User: The target is the allergen Asp f 15, or possibly one domain of it: MKFTIPATLGLMVSLSSAAAISGTVTLSYDPMFDNAGLSLTQVACSDGTNGLITKGFTTAGSLPNFPNIGGSFAVEGYNSANCGKCFKVTWPVLNKSIFVTSIDRATGFNVAKRAMDTLTNNQAEHLGRINVTYEPAKPSDCGFKA

The starting design is a 65-residue minibinder: VLSLEELLSPERREFYRKDLVKVYEYSDEEVEEFFEKVKEGKLTPVEQDILEQMIYVFERWKARQ

Co-folded model of the target and the binder:
Amino acid sequence: MKFTIPATLGLMVSLSSAAAISGTVTLSYDPMFDNAGLSLTQVACSDGTNGLITKGFTTAGSLPNFPNIGGSFAVEGYNSANCGKCFKVTWPVLNKSIFVTSIDRATGFNVAKRAMDTLTNNQAEHLGRINVTYEPAKPSDCGFKA
Amino acid sequence: VLSLEELLSPERREFYRKDLVKVYEYSDEEVEEFFEKVKEGKLTPVEQDILEQMIYVFERWKARQ
């Protein structure tokens, strides 16, 4: 049998999805998002009209859903209209879900290691990257005021 | 692209067996059933995701050796 699905196949399918609908993408981790002291000047959702600094948050730890934060495909770059967008992210293998706050650019999701560990029963480092499903969630699901 | 022979080589089977038990909580019997399903092309979509994930983890591990 030939290897029929490369690790990046889910990413190719998910790139056609709009942020307002559900889909499948990759999720990985970056330990920078585990740092409560991470200045939001270091991420795409920094200042500007749509940025999180403009909304009164200064560090990753000041975000209400920390450490379930990271980059998402919905954030195209600096000051994206999708800054702060909340997604319900599910790993179908174990049927586990988290709510992720989008604060930076990523191809799929790139979240705190602790966030991926929650999805994977502490297997983030071993797994490295997984295929997840996502769907839009309310800002209140990520702890933002309605 | 991996042939079936390469996909199920002794080295890969041993690596996958450990993951199936440790990460996915398979019993020894379920592990043997999984490998038979691979050979027969009868994996469910979730089982196919598990296989693809274990292949990715194996390749990443090999690259670090």

Where does it sit?

Reply: Its second and fourth helices face two stretches of the target, W91 to L94 and a helix, loop and strand running from Q123 to N131. All structures and affinity changes here are computed, not measured, with each variant judged by how a structure prediction model rates its interface. Each step makes one substitution in the parent sequence, the best binder so far.

User: The first step is V38F, in the binder's third helix, where the valine has no lasting target contact. What happens?

Reply: Predicted affinity is essentially unchanged. F38 makes no lasting contact either, so the starting design remains the parent sequence.

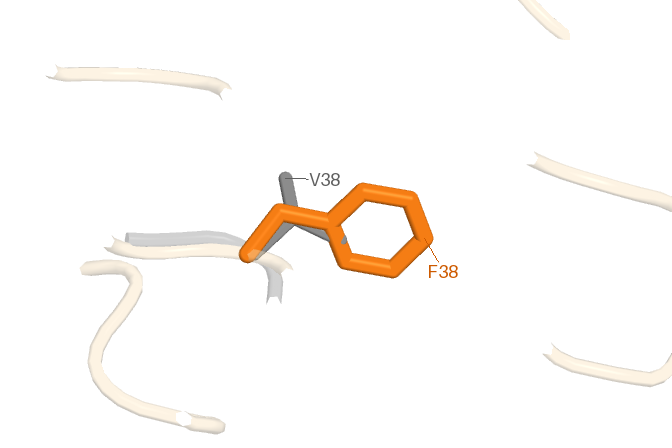
V38F, with no target residue near enough to draw; close-ups show the old side chain in gray, the new in orange and target residues in blue. Only one of the repeated predictions is pictured each time, with dashes for its possible hydrogen bonds; only those that persist from model to model count as bonds in the text.

User: V23, in the second helix, rests against target Q123. What does V23A do?

Reply: Predicted affinity decreases sharply, and the model cannot place the binder reliably. Alanine is probably too small to fill the space against Q123. V23 stays.

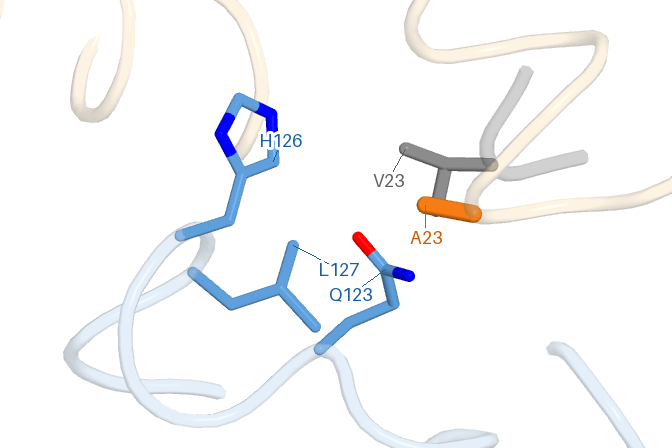
V23A with target Q123, H126 and L127.

User: R60, in the fourth helix, hydrogen-bonds to the backbone of target E125 and H126. What about R60L?

Reply: It decreases predicted affinity, and the pose becomes uncertain. Leucine's side chain cannot donate hydrogen bonds, which likely leaves those backbone groups without a partner. R60 is kept.

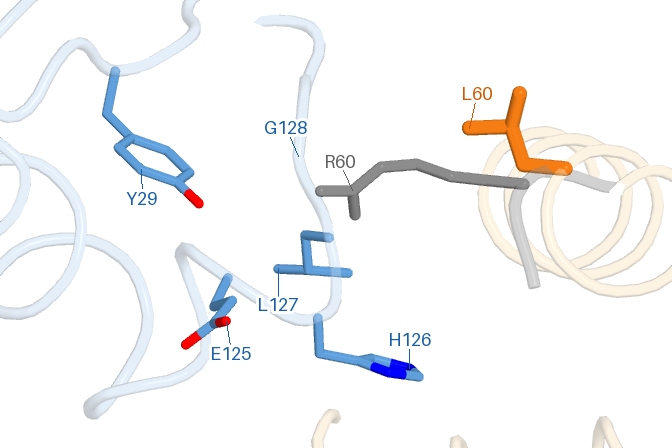
R60L near target E125, H126 and L127.

User: On the same helix, Q53 lies against target L127 and I130 and hydrogen-bonds to the backbone of L127 and R129. How does Q53F fare?

Reply: There is a large decrease in predicted affinity, with no dependable pose. A bulky ring that cannot hydrogen-bond seems a poor match for exposed backbone, so the substitution is dropped.

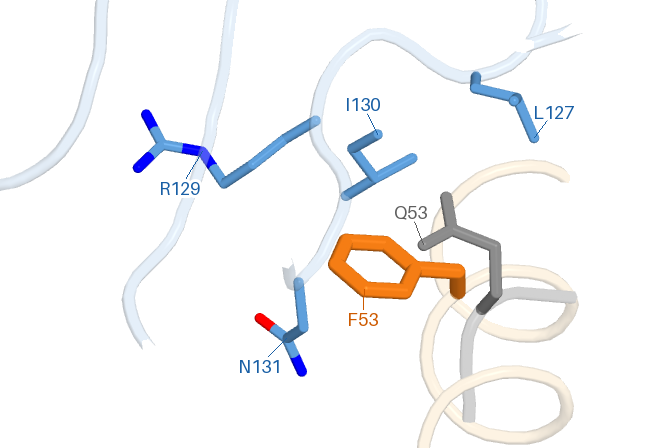
Q53F with target L127, R129, I130 and N131.

User: D49, a turn earlier, only grazes target V93. What comes of D49W?

Reply: Predicted affinity increases, and this becomes the parent sequence. W49 spreads across target T24, P92, V93 and N131. The added contact may help, as may removing a negative charge beside the nonpolar P92 and V93.

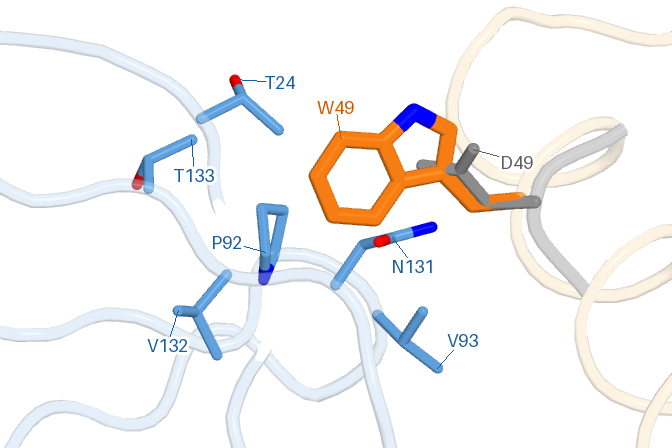
D49W with target T24, P92, V93 and N131.

User: V46, also in the fourth helix, brushes target P92 and V93. And V46K?

Reply: Predicted affinity decreases steeply, and no trustworthy pose emerges. Lysine probably brings a charge too close to that nonpolar patch. The parent sequence keeps V46.

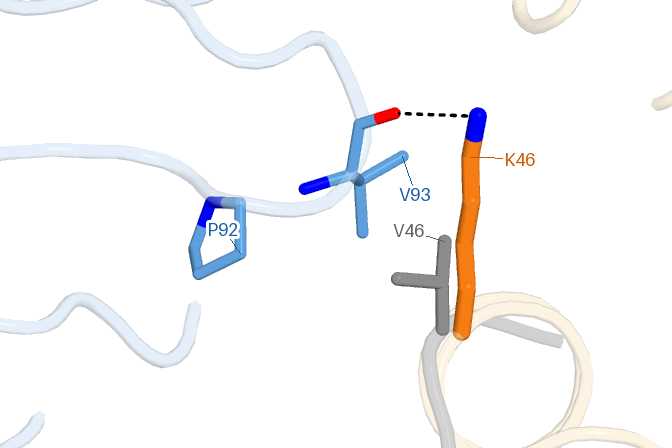
V46K beside target P92 and V93.

User: Y56, further along that helix, leans on target R129. What does Y56Q give?

Reply: A large decrease in predicted affinity. The binder shifts and Q56 has no persistent contact. Binder V23 picks up target L127, but R60 loses its bond to the target's E125 backbone. The flat ring against arginine may help hold the pose, so Y56 stays.

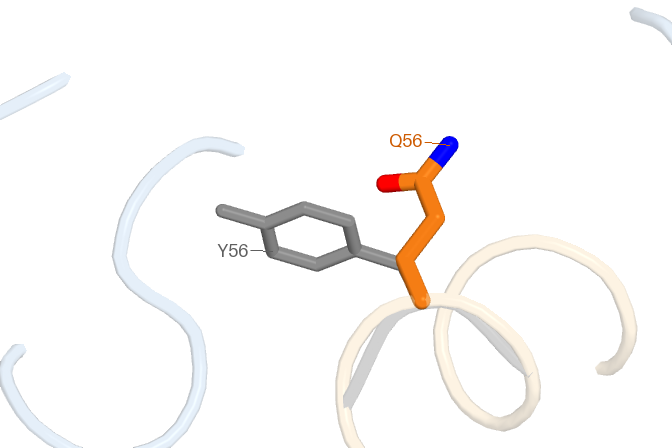
Y56Q, with the old binder overlaid on the new pose and no target residue near enough to draw.

User: What if that tyrosine against target R129 becomes asparagine, Y56N?

Reply: Predicted affinity again decreases sharply, this time without a reliable pose. The shorter amide presumably cannot replace the ring's broad surface either, and it is discarded.

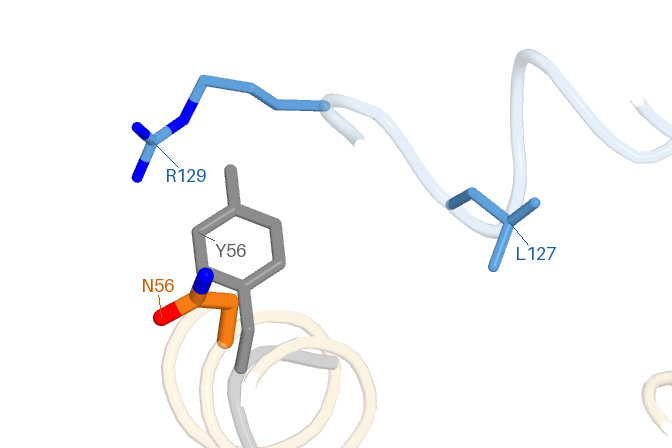
Y56N with target L127 and R129.

User: Binder W49 covers target T24, P92, V93 and N131. What is the effect of W49Q?

Reply: Predicted affinity increases, and Q49 enters the parent sequence. The pose shifts, and the glutamine only skims target P92 and V93, so the contacts do not explain the gain. Tryptophan's bulk is apparently unnecessary. Both residues lack the original aspartate's charge, which may be part of their advantage.

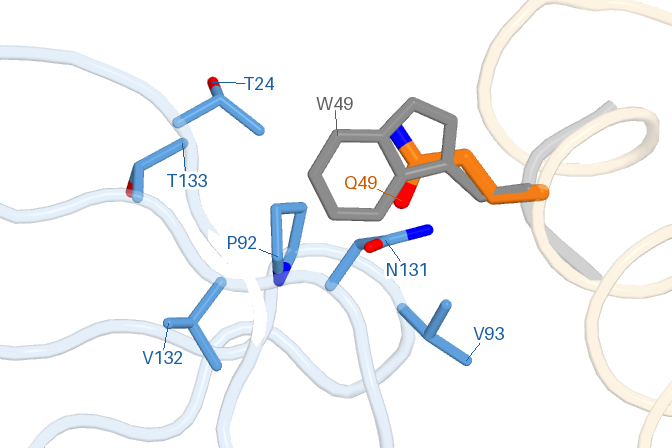
W49Q with target T24, P92, V93 and N131.

User: Back at binder Y56, resting on target R129, how does Y56E do?

Reply: The decrease in predicted affinity is large, although E56 forms a salt bridge with R129. Binder V23, E25 and R60 gain contacts with target L127, N121 and the L127 backbone, respectively. Meanwhile, binder Q53 leaves target I130, and R60 loses the target's E125 backbone. All three replacements remove the ring, suggesting that its packing matters more than charge pairing. Y56 is retained.

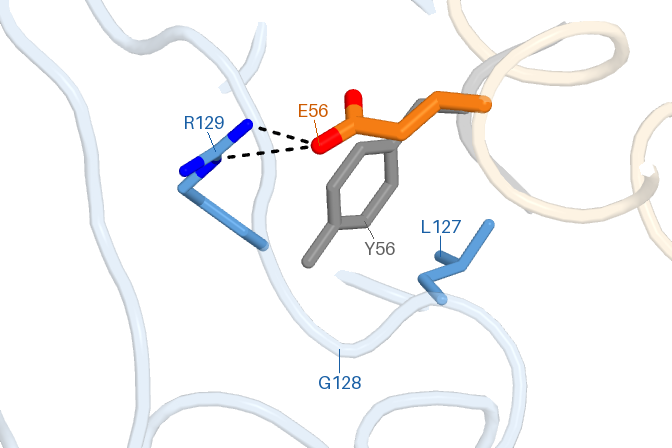
Y56E with target L127, G128 and R129.

User: Binder R60 still bonds to the backbone of target E125 and H126. What does R60Y change?

Reply: Predicted affinity decreases. The binder moves, and Y60 finds no stable contact. Binder W61 now lies against target H126 and bonds to its backbone, while Q53 loses its bond to the target's L127 backbone. Like leucine, tyrosine probably cannot match arginine's flexible reach and multiple hydrogen-bond donors. R60 remains.

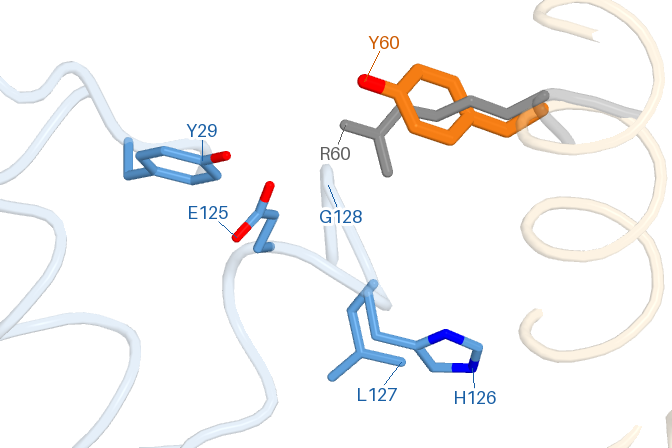
R60Y near target E125, H126 and L127.

User: Binder V46 now just grazes target V93. What about V46I?

Reply: This step increases predicted affinity and is carried forward. I46 settles against target P92. One extra carbon plausibly closes a small gap while keeping the contact nonpolar, unlike lysine.

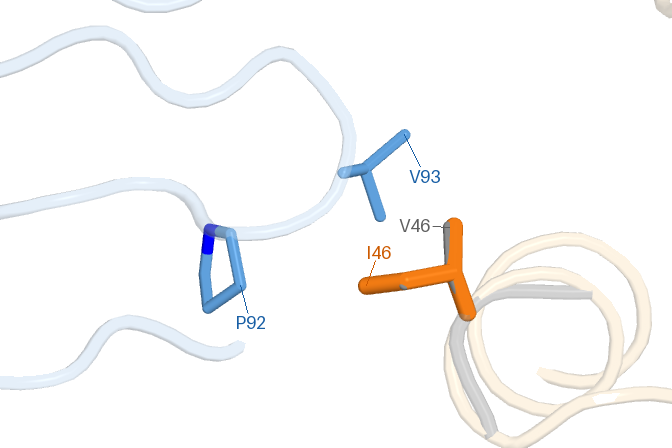
V46I with target P92 and V93, the old binder overlaid on the new pose.

User: D19, in the binder's second helix, hydrogen-bonds to target H126. How does D19E turn out?

Reply: Predicted affinity decreases. E19 keeps the bond and also presses against H126, but binder V57 loses its contact with that histidine. The longer acid may disturb the fit around the ring, so D19 stays.

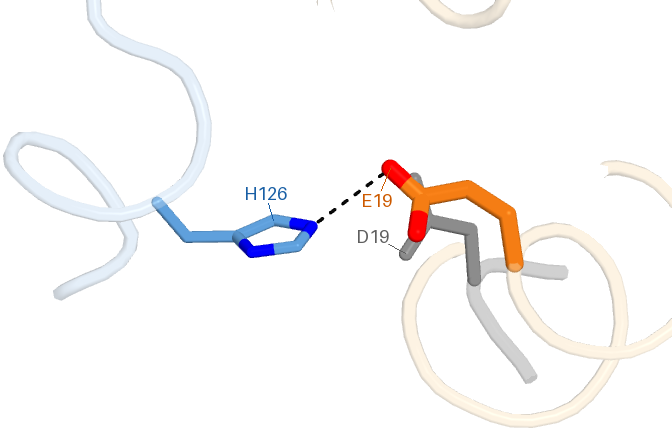
D19E with target H126.

User: Binder Q53 currently touches target L127 and I130 and bonds to the R129 backbone. What follows from Q53E?

Reply: An increase in predicted affinity, so E53 joins the parent sequence. It keeps the I130 contact but now hydrogen-bonds to target W91 and the N131 backbone. Binder V23, E25 and Q49 also gain packing against target L127, L94 and V93, respectively. A carboxylate can accept hydrogen bonds from both the tryptophan NH and a backbone NH, which likely suits this spot and is something phenylalanine cannot do.

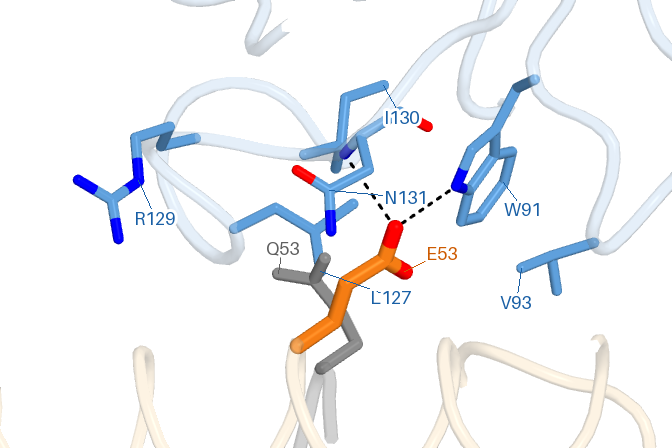
Q53E with target W91, L127, I130 and N131.

User: Q48, in the fourth helix, has no consistent target contact. What does Q48E do?

Reply: Predicted affinity holds about level. E48 makes no consistent contact either, and the parent sequence stays as it is.

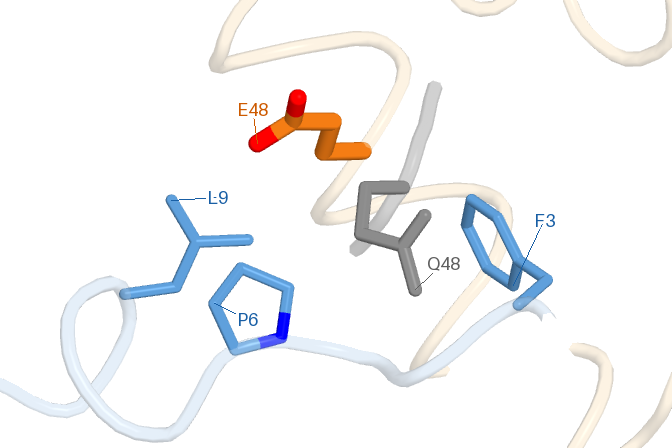
Q48E with target F3, P6 and L9.

User: S3 sits in a loop at the binder's N-terminus, with no regular target contact. And S3V?

Reply: There is no appreciable change in predicted affinity. V3 also stays out of the interface and is not adopted.

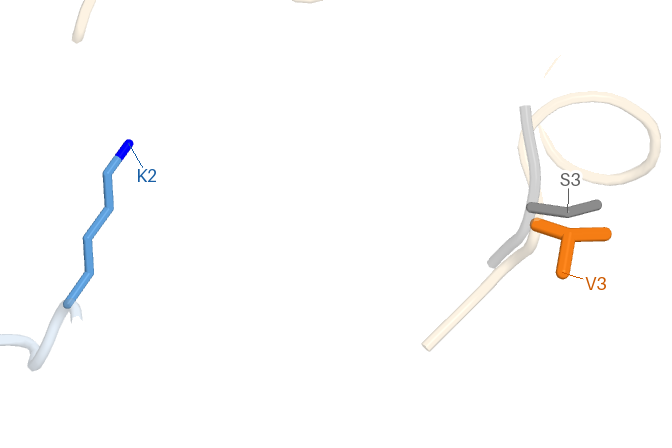
S3V with target K2.

User: Which design comes out best overall?

Reply: The one carrying V46I, D49Q and Q53E: VLSLEELLSPERREFYRKDLVKVYEYSDEEVEEFFEKVKEGKLTPIEQQILEEMIYVFERWKARQ

Its predicted affinity is far higher than the starting design's, and the model is confident in its interface. In this complex, binder Q49 lies against target P92, V93 and N131 and hydrogen-bonds to the N131 backbone.

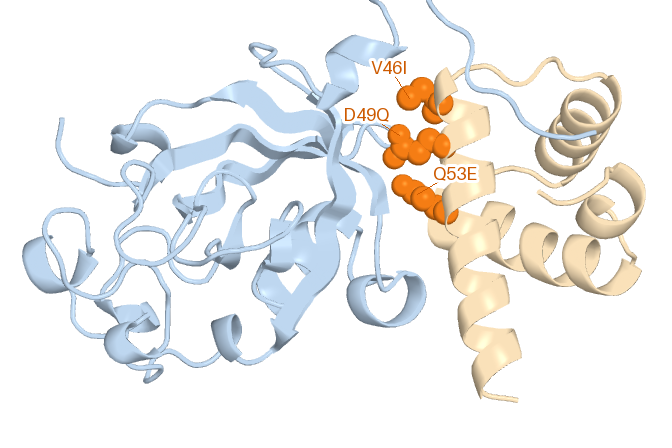
The final complex, with the target in pale blue, the binder in pale orange and side chains that differ from the start as orange spheres.

User: So what does this target want from a binder?

Reply: The predictions favor nonpolar packing alongside well-placed hydrogen bonds. Around target W91 to V93, they favor isoleucine at binder position 46, glutamine at 49, and glutamate at 53 to reach the target's W91 and N131.

Along target Q123 to R129, they favor valine at binder position 23 against Q123 and L127, and the short aspartate at 19 for H126. Tyrosine at 56 covers G128 and R129, while arginine at 60 bonds to the backbone of H126 and L127. Binder Y24, E25, I50 and V57 also make contact, but no substitution tests them.

The predictions argue against shrinking V23, lengthening D19, putting lysine at 46 or phenylalanine at 53, and swapping R60 for leucine or tyrosine. They also disfavor trading Y56 for a smaller polar residue, even one that forms a salt bridge. The substitutions tried outside the interface, at 3, 38 and 48, make little predicted difference.